Nanobody design against a bacterial GIY-YIG domain-containing protein

Target, a bacterial GIY-YIG domain-containing protein (possibly a single domain of it): MAHVVYILQCADKTLYVGCTSNLERRIFQHNHAKAGAHYTKIRRPVVLKHSETFRTFKKARAREAEIKRWSRKKKLKLIDQHAYRKS

Starting nanobody, numbered sequentially along the chain: EVQLLESGGGEVQPGGSLRLSCAASGFTVSSNWMSWYRQAPGKQREWVSVITTGGETAYAESVKGRFTISRDNAKNTLYLQMSSLRAEDTAVYYCAKLKNPLRPGGGYEPEYWGQGTLVTVKP

Structure prediction before any mutation:
Amino acid sequence: MAHVVYILQCADKTLYVGCTSNLERRIFQHNHAKAGAHYTKIRRPVVLKHSETFRTFKKARAREAEIKRWSRKKKLKLIDQHAYRKS
Amino acid sequence: EVQLLESGGGEVQPGGSLRLSCAASGFTVSSNWMSWYRQAPGKQREWVSVITTGGETAYAESVKGRFTISRDNAKNTLYLQMSSLRAEDTAVYYCAKLKNPLRPGGGYEPEYWGQGTLVTVKP
């Protein structure tokens, strides 16, 4: 069972970091759910920019917390590095 | 190559109904997030509805309860059933294939667009 840490870019270009066991459904929820993350709800649409998969919830939550503490610049660097490596 | 061909637009009276079709080729509709957008004269293109690979659907508040997105996997075709139409629904309607939601840029970034089909709701 997989746990995914992800970064979304909102309509105002700000970044949101989260964790989920189903990335497709979570992106759908961020864009459409009535209850949930206020931050993305008022900044829709939101688009996936980065994801990382972990085997345990504990590791995913730790990584999520780590990325959340980063500056915008550092988050963008991670997004750009991942896109480059996927070439 | 990917193509999206919309049809079903036309003139209709207020309160009327239309069904838009979007015939797809070069990819499988049911394996992608598919969406309808619309653009009224003088306005920016706006999102109307989406259907995910898992069949979850969502709608803009302005059309919720009146429009239904669906697909026919055998015909590789996306539909928008519109009912209780109002003058404000007048627009060119576009079918869109969205980027893979599990890749960077995925979910709500359109990758391919159709040509559009005009829906006019008379005053």

All structures and outcomes below are computational predictions assessed at the interface, not measurements.

Round 1. The CDR2 substitutions p.Thr52Met and p.Thr57Ile were predicted to weaken binding greatly relative to the starting design, which remained the template. Thr52 had packed against target Phe28, while Thr57 had only grazed that ring. The variant could not be placed reliably on the target, and the effects of the two substitutions could not be separated.

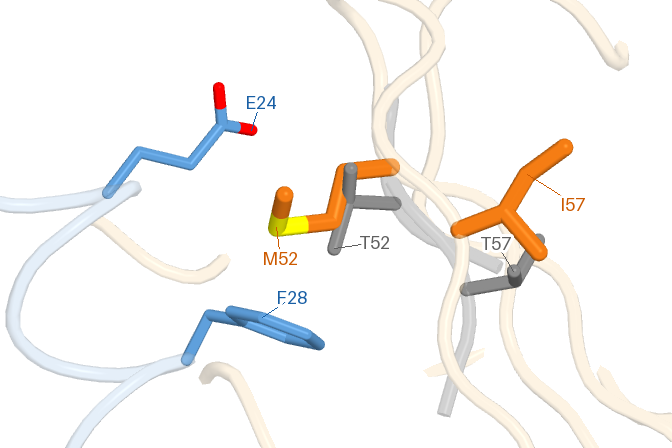
Substitutions p.Thr52Met and p.Thr57Ile near target Glu24 and Phe28, with old side chains in gray, new ones in orange and target residues in blue. These views use one predicted model apiece and draw its polar contacts as dashes; only those that persist from model to model count as bonds in the text.

Round 2. With p.Thr52Arg in CDR2 and p.Leu102Gln in CDR3, the nanobody was expected to be a weaker binder. In the template, Thr52 lay against target Phe28 and Leu102 against target Leu23. No dependable binding mode emerged, but a long, charged arginine and a polar glutamine may be poor partners for these hydrophobic side chains.

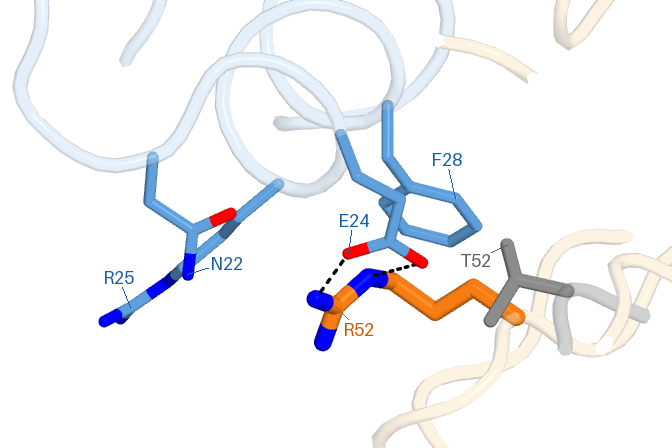
Substitution p.Thr52Arg beside target Asn22, Glu24, Arg25 and Phe28.

Round 3. Together, p.Gly54Ser and p.Glu56Leu in CDR2 and p.Gly106Pro in CDR3 were expected to enhance affinity. Gly54 had hardly reached target Glu24, whereas Ser54 hydrogen-bonded to it through backbone and side chain. Leu56 gave up the salt bridge from Glu56 to target Arg25, packing against that arginine instead and keeping the contact with target Phe28. Pro106 stayed at the fringe of the interface. Elsewhere, the Thr53 backbone gained a hydrogen bond to target Glu24, Leu102 reached target Ile27, and Pro104 reached target Leu48. These gains plausibly outweighed the lost charge pair, and all three substitutions entered the template.

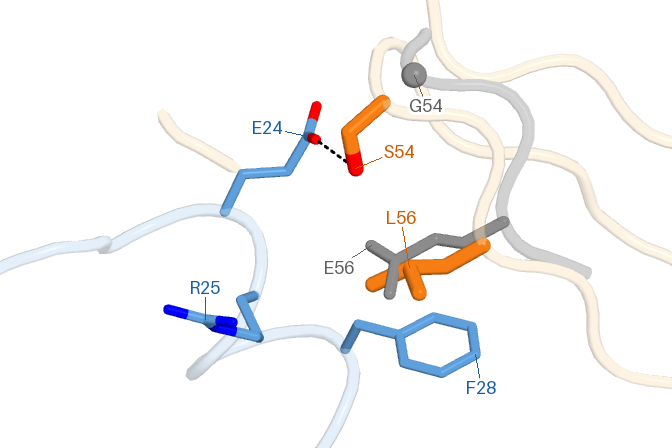
Substitutions p.Glu56Leu and p.Gly54Ser with target Glu24, Arg25 and Phe28.

Round 4. The CDR2 substitution p.Ala58His underperformed the new template in silico by a wide margin. The methyl group of Ala58 had nestled against target Phe28 and His32, one helical turn apart. The histidine variant had no trustworthy placement, suggesting too little room there for a ring.

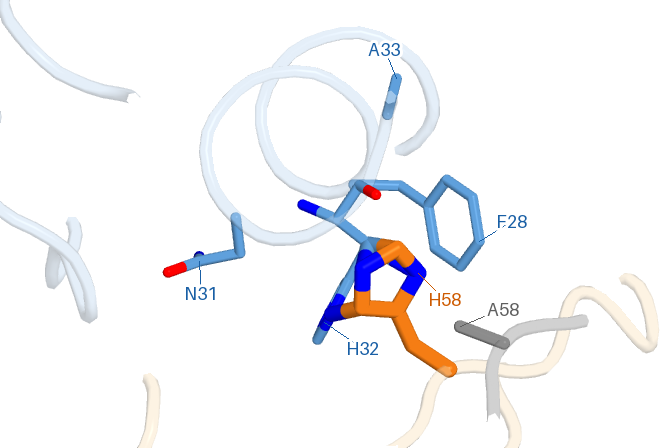
Substitution p.Ala58His among target Phe28, Asn31, His32 and Ala33.

Round 5. In CDR3, p.Pro104Gln was expected to reduce affinity sharply. Pro104 had rested against target Leu48, Lys49, His50 and His82. Glutamine still packed against Lys49 and His50 and hydrogen-bonded to His82, but no longer packed against Leu48. The backbone hydrogen bond between neighboring Gly105 and target Leu48 also disappeared, as did the Thr53 backbone bond to target Glu24 and the Leu102 contact with target Ile27. Proline's rigid ring may hold the loop in a shape that pairs with the target strand.

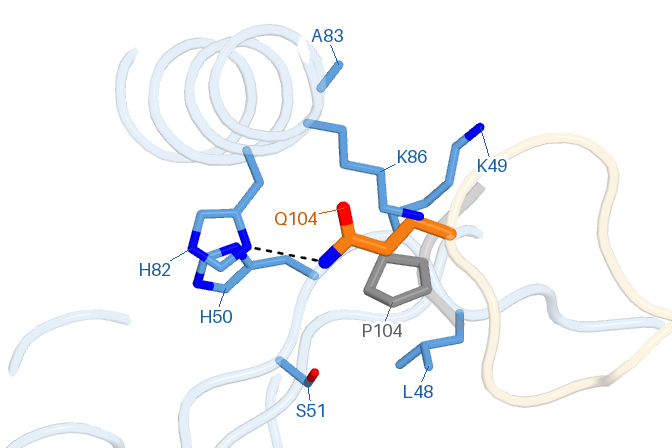
Substitution p.Pro104Gln with target Leu48 to Ser51, His82 and Lys86.

Round 6. At the same position, p.Pro104Tyr was predicted to weaken binding. Tyrosine kept all of proline's packing partners and added hydrogen bonds to the backbone and side chain of target Ser51. However, Trp33 in CDR1 and Leu102 both lost their packing against target Ile27, and the Gly105 backbone lost a hydrogen bond to target Lys49. Accommodating the larger ring apparently cost more elsewhere than it gained locally.

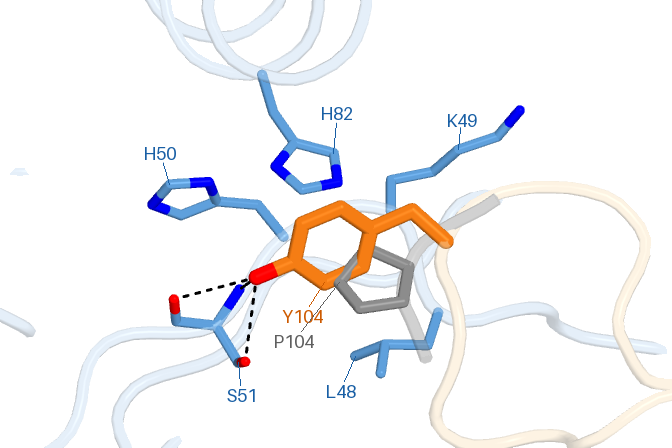
Substitution p.Pro104Tyr with target Leu48 to Ser51 and His82.

Round 7. A variant carrying p.Leu56Tyr and p.Ala58Ser in CDR2 and p.Tyr108Val in CDR3 was expected to be a much weaker binder. Leu56 and Ala58 had both contacted target Phe28, and Tyr108 had hydrogen-bonded to target His32, which a valine side chain cannot do. The new complex was too uncertain to show whether that loss or the changes around Phe28 mattered more.

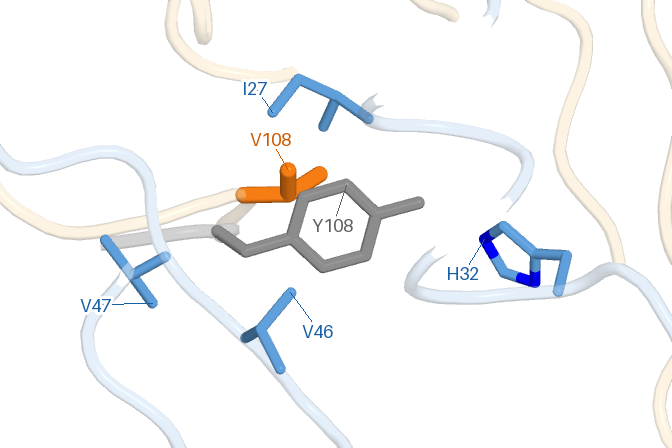
Substitution p.Tyr108Val, overlaid on the earlier design's pose, with target Ile27, His32, Val46 and Val47.

Round 8. The CDR2 substitution p.Val50Ile was predicted to strengthen binding. Like valine, isoleucine packed against target His32, and its extra carbon may have filled the space beside the ring more fully. The contacts alone did not explain the gain, since Thr53 lost its side-chain hydrogen bond to target Glu24 and Gly105 its backbone bond to target Lys49. Ile50 was carried forward in the template.

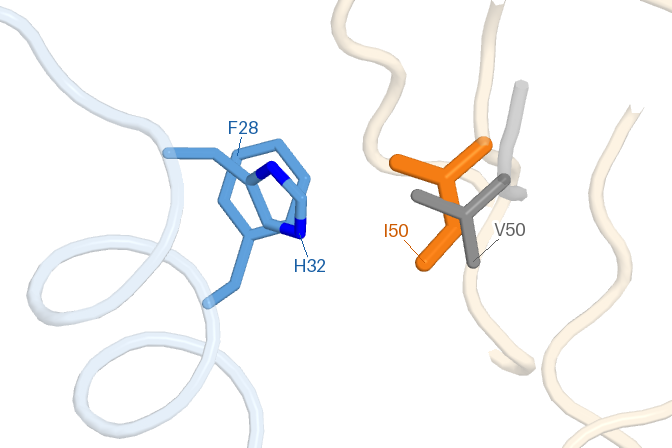
Substitution p.Val50Ile next to target Phe28 and His32.

Round 9. Introducing p.Pro101His into CDR3 was expected to reduce affinity markedly. Pro101 had only brushed target Ile27 and Leu48, yet the variant could not be positioned with any certainty. With so little direct contact to lose, the cause may have been a change in loop shape or the bulk of histidine.

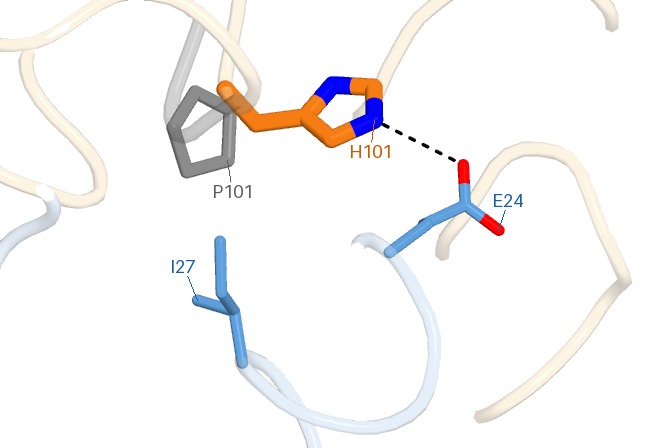
Substitution p.Pro101His near target Glu24 and Ile27.

Round 10. The combination of p.Ser54Gly and p.Leu56Ser in CDR2 with p.Gly107Pro in CDR3 heavily underperformed in silico. It removed the hydroxyl that bonded to target Glu24 and the leucine that covered target Arg25 and Phe28, and it constrained a flexible position lying just within reach of target Val47. Any of these could have contributed, and no reliable complex was available to distinguish them.

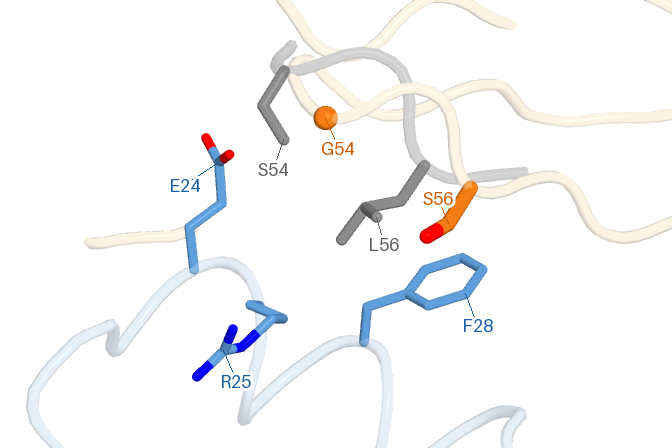
Substitutions p.Leu56Ser and p.Ser54Gly with target Glu24, Arg25 and Phe28.

Round 11. Pairing p.Ala58Leu with p.Pro101Lys was predicted to weaken binding severely. Ala58 had sat against target Phe28 and His32, while Pro101 had been marginal to the interface. The variant's own contacts were unresolved, but the result agreed with rounds 4 and 9, where a larger residue at either position alone had fared poorly.

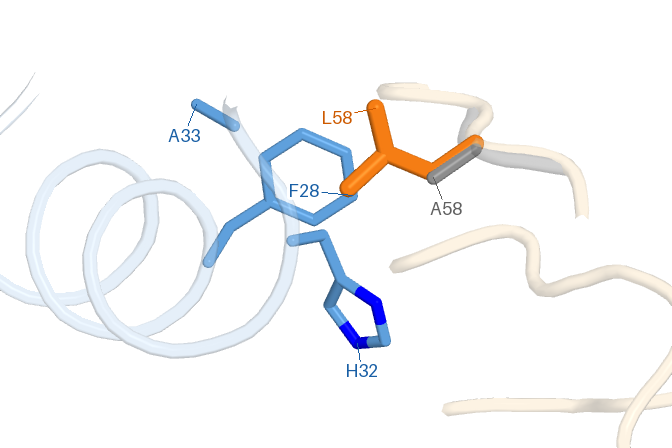
Substitution p.Ala58Leu, superimposed on the earlier design's pose, with target Phe28, His32 and Ala33.

Round 12. With p.Thr53Ala, p.Pro104Thr and p.Tyr108Gln, the design was expected to be a far weaker binder. Thr53 had bonded to target Glu24 through its backbone, which alanine could in principle also do. The likelier costs were losing the proline against the target strand and the tyrosine ring against target Asn31 and His32, although the structure was too uncertain to confirm this.

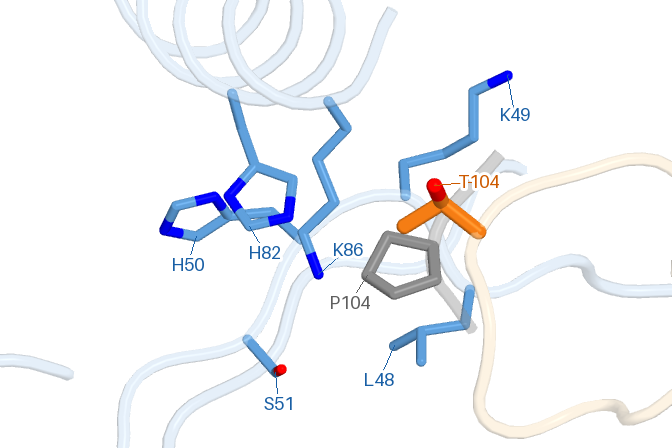
Substitution p.Pro104Thr beside target Leu48 to Ser51, His82 and Lys86.

Round 13. The substitutions p.Ala58Tyr and p.Pro104Asp were expected to reduce affinity substantially. The first put a large ring where a methyl group had met target Phe28 and His32, and the second put a charge where proline had packed against target Leu48 to His50 and His82. No convincing complex emerged, so crowding and a loosened loop remained only plausible explanations.

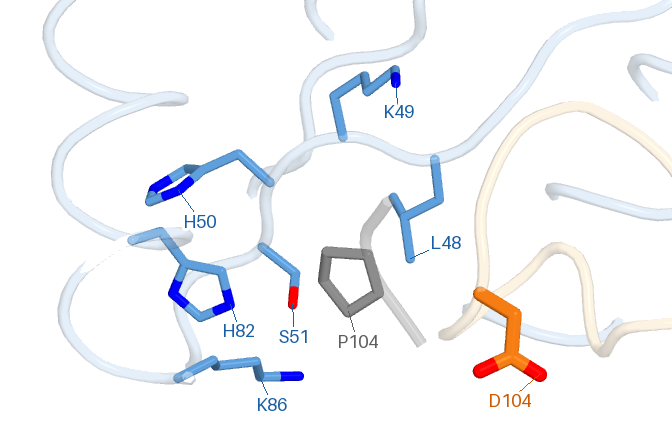
Substitution p.Pro104Asp, overlaid on the earlier design's pose, with target Leu48 to Ser51, His82 and Lys86.

Round 14. A design with p.Thr57Ile in CDR2 and p.Lys99Leu in CDR3 outperformed the template in silico. Ile57 only skimmed target Phe28, as threonine had, and neither residue at position 99 contacted the target consistently. The benefit may have been indirect, as Gly105 regained its backbone hydrogen bond to target Lys49 and Tyr108 gained packing against target Pro45. Both substitutions joined the template. The tolerance of Ile57 here pointed to Met52 as the likelier problem in round 1.

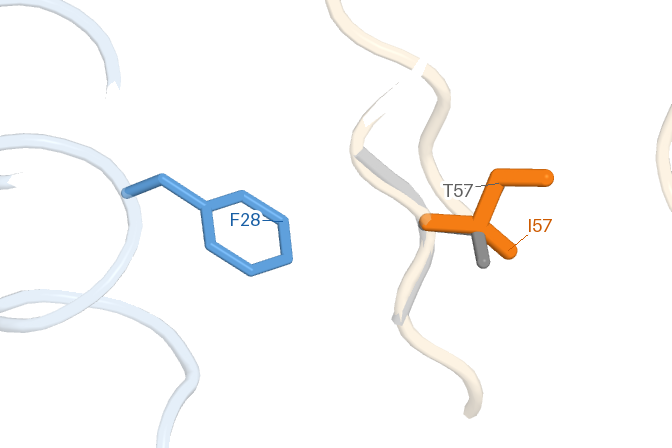
Substitution p.Thr57Ile near target Phe28.

Round 15. The reversion p.Ile50Val, made with p.Pro106Ser, was predicted to weaken binding considerably. Val50 still packed against target His32, but Ser106 lost proline's light contact with target Val47 and Lys49, and the Gly105 bond to target Lys49 disappeared. Round 8 had already favored isoleucine over valine, and a more flexible CDR3 may have added to the cost.

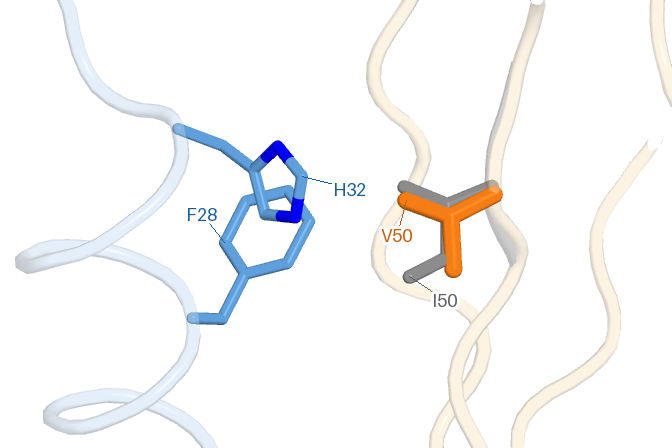
Substitution p.Ile50Val next to target Phe28 and His32.

Round 16. Combining p.Leu56Asn, p.Pro104Tyr and p.Gly105Ile was expected to give a much weaker binder. Gly105 had hydrogen-bonded through its backbone to target Leu48 and Lys49, a close approach that a branched side chain could obstruct. Asparagine offered less hydrophobic surface to target Phe28, and Tyr104 had already underperformed alone. The variant's placement was uncertain, and no single cause could be assigned.

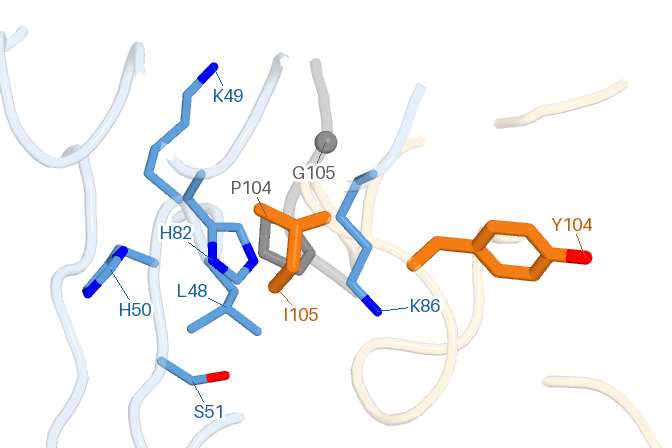
Substitutions p.Gly105Ile and p.Pro104Tyr with target Leu48 to Ser51, His82 and Lys86.

Round 17. The adjacent CDR3 substitutions p.Leu102Tyr and p.Arg103Tyr strongly underperformed in silico. Leu102 had packed against target Leu23, Glu24 and Ile27, whereas Tyr102 kept only Leu23. Position 103 made glancing contact with target Leu48 both before and after. A flat ring may fit this patch less well than a branched aliphatic chain, and a regained hydrogen bond from Thr53 to target Glu24 did not compensate.

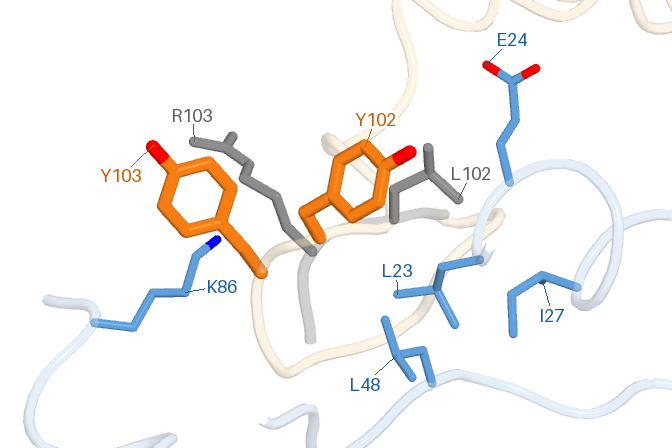
Substitutions p.Leu102Tyr and p.Arg103Tyr with target Leu23, Glu24, Ile27, Leu48 and Lys86.

Round 18. Also in CDR3, p.Pro101Trp and p.Gly107Phe were expected to reduce affinity greatly. Both positions went from marginal to extensive contact: Trp101 packed against target Leu23, Glu24 and Ile27, and Phe107 against target Ile27 and Val47. Trp101 and Thr53 also gained hydrogen bonds to target Glu24. Yet Trp33, Ile50 and Leu102 lost their packing against target Ile27, His32 and Leu23, respectively, suggesting that the added bulk displaced more valuable interactions.

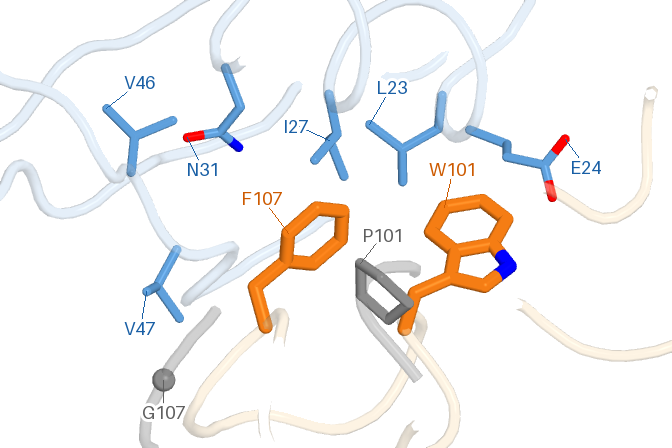
Substitutions p.Pro101Trp and p.Gly107Phe with target Leu23, Glu24, Ile27, Asn31, Val46 and Val47.

Round 19. The CDR2 substitution p.Thr53Ser was predicted to leave binding about the same. Serine kept the backbone hydrogen bond to target Glu24 and also bonded to it through its hydroxyl. That brought no evident benefit, perhaps because the glutamate was already well supplied with partners, and the template kept Thr53.

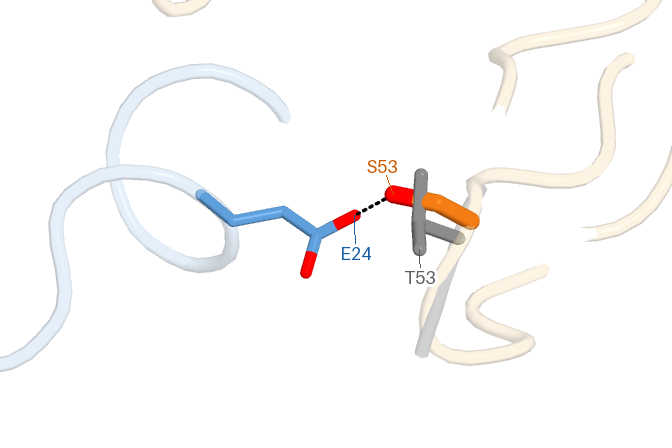
Substitution p.Thr53Ser beside target Glu24.

The best design was the template from round 14, carrying p.Val50Ile, p.Gly54Ser, p.Glu56Leu, p.Thr57Ile, p.Lys99Leu and p.Gly106Pro. It was expected to be a far stronger binder than the starting nanobody, and its interface was modelled with confidence.

Final sequence: EVQLLESGGGEVQPGGSLRLSCAASGFTVSSNWMSWYRQAPGKQREWVSIITTSGLIAYAESVKGRFTISRDNAKNTLYLQMSSLRAEDTAVYYCAKLLNPLRPGPGYEPEYWGQGTLVTVKP

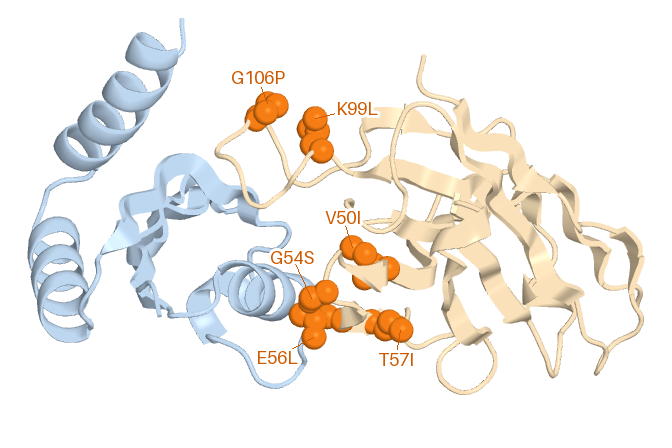
The whole final complex, with the target in pale blue, the binder in pale orange and side chains that differ from the start as orange spheres.

Overall, the predictions favored a binder that fitted closely along the target helix from Leu23 to His32 and paired with the strand around Leu48. On the helix, target Glu24 called for hydrogen-bond donors, supplied by binder Trp33, Thr52, Ser54 and the Thr53 backbone. Target Phe28 and His32 suited mostly nonpolar partners of the appropriate size: Trp33, framework Trp47, Ile50 and Leu56, with a compact threonine at 52 and a small alanine at 58. Aliphatic Leu102 covered target Leu23 and Ile27, and Tyr108 offered target His32 both a ring and a hydrogen bond. Along the strand, the models favored Pro104 followed by Gly105, whose backbone bonded to the target. Pro101, Pro106 and the pair Ile57 and Leu99 were part of the preferred design despite little direct contact, possibly because they supported loop shape.

The predictions argued against larger side chains at binder positions 52 and 58 and against replacing Pro101 or Pro104. Changes to Leu56, Leu102, Gly105, Gly107 and Tyr108 were also disfavored, though these were tried only alongside other substitutions. Extra hydrogen bonds or aromatic contacts were not expected to help when they came at the expense of the existing fit to the helix and strand.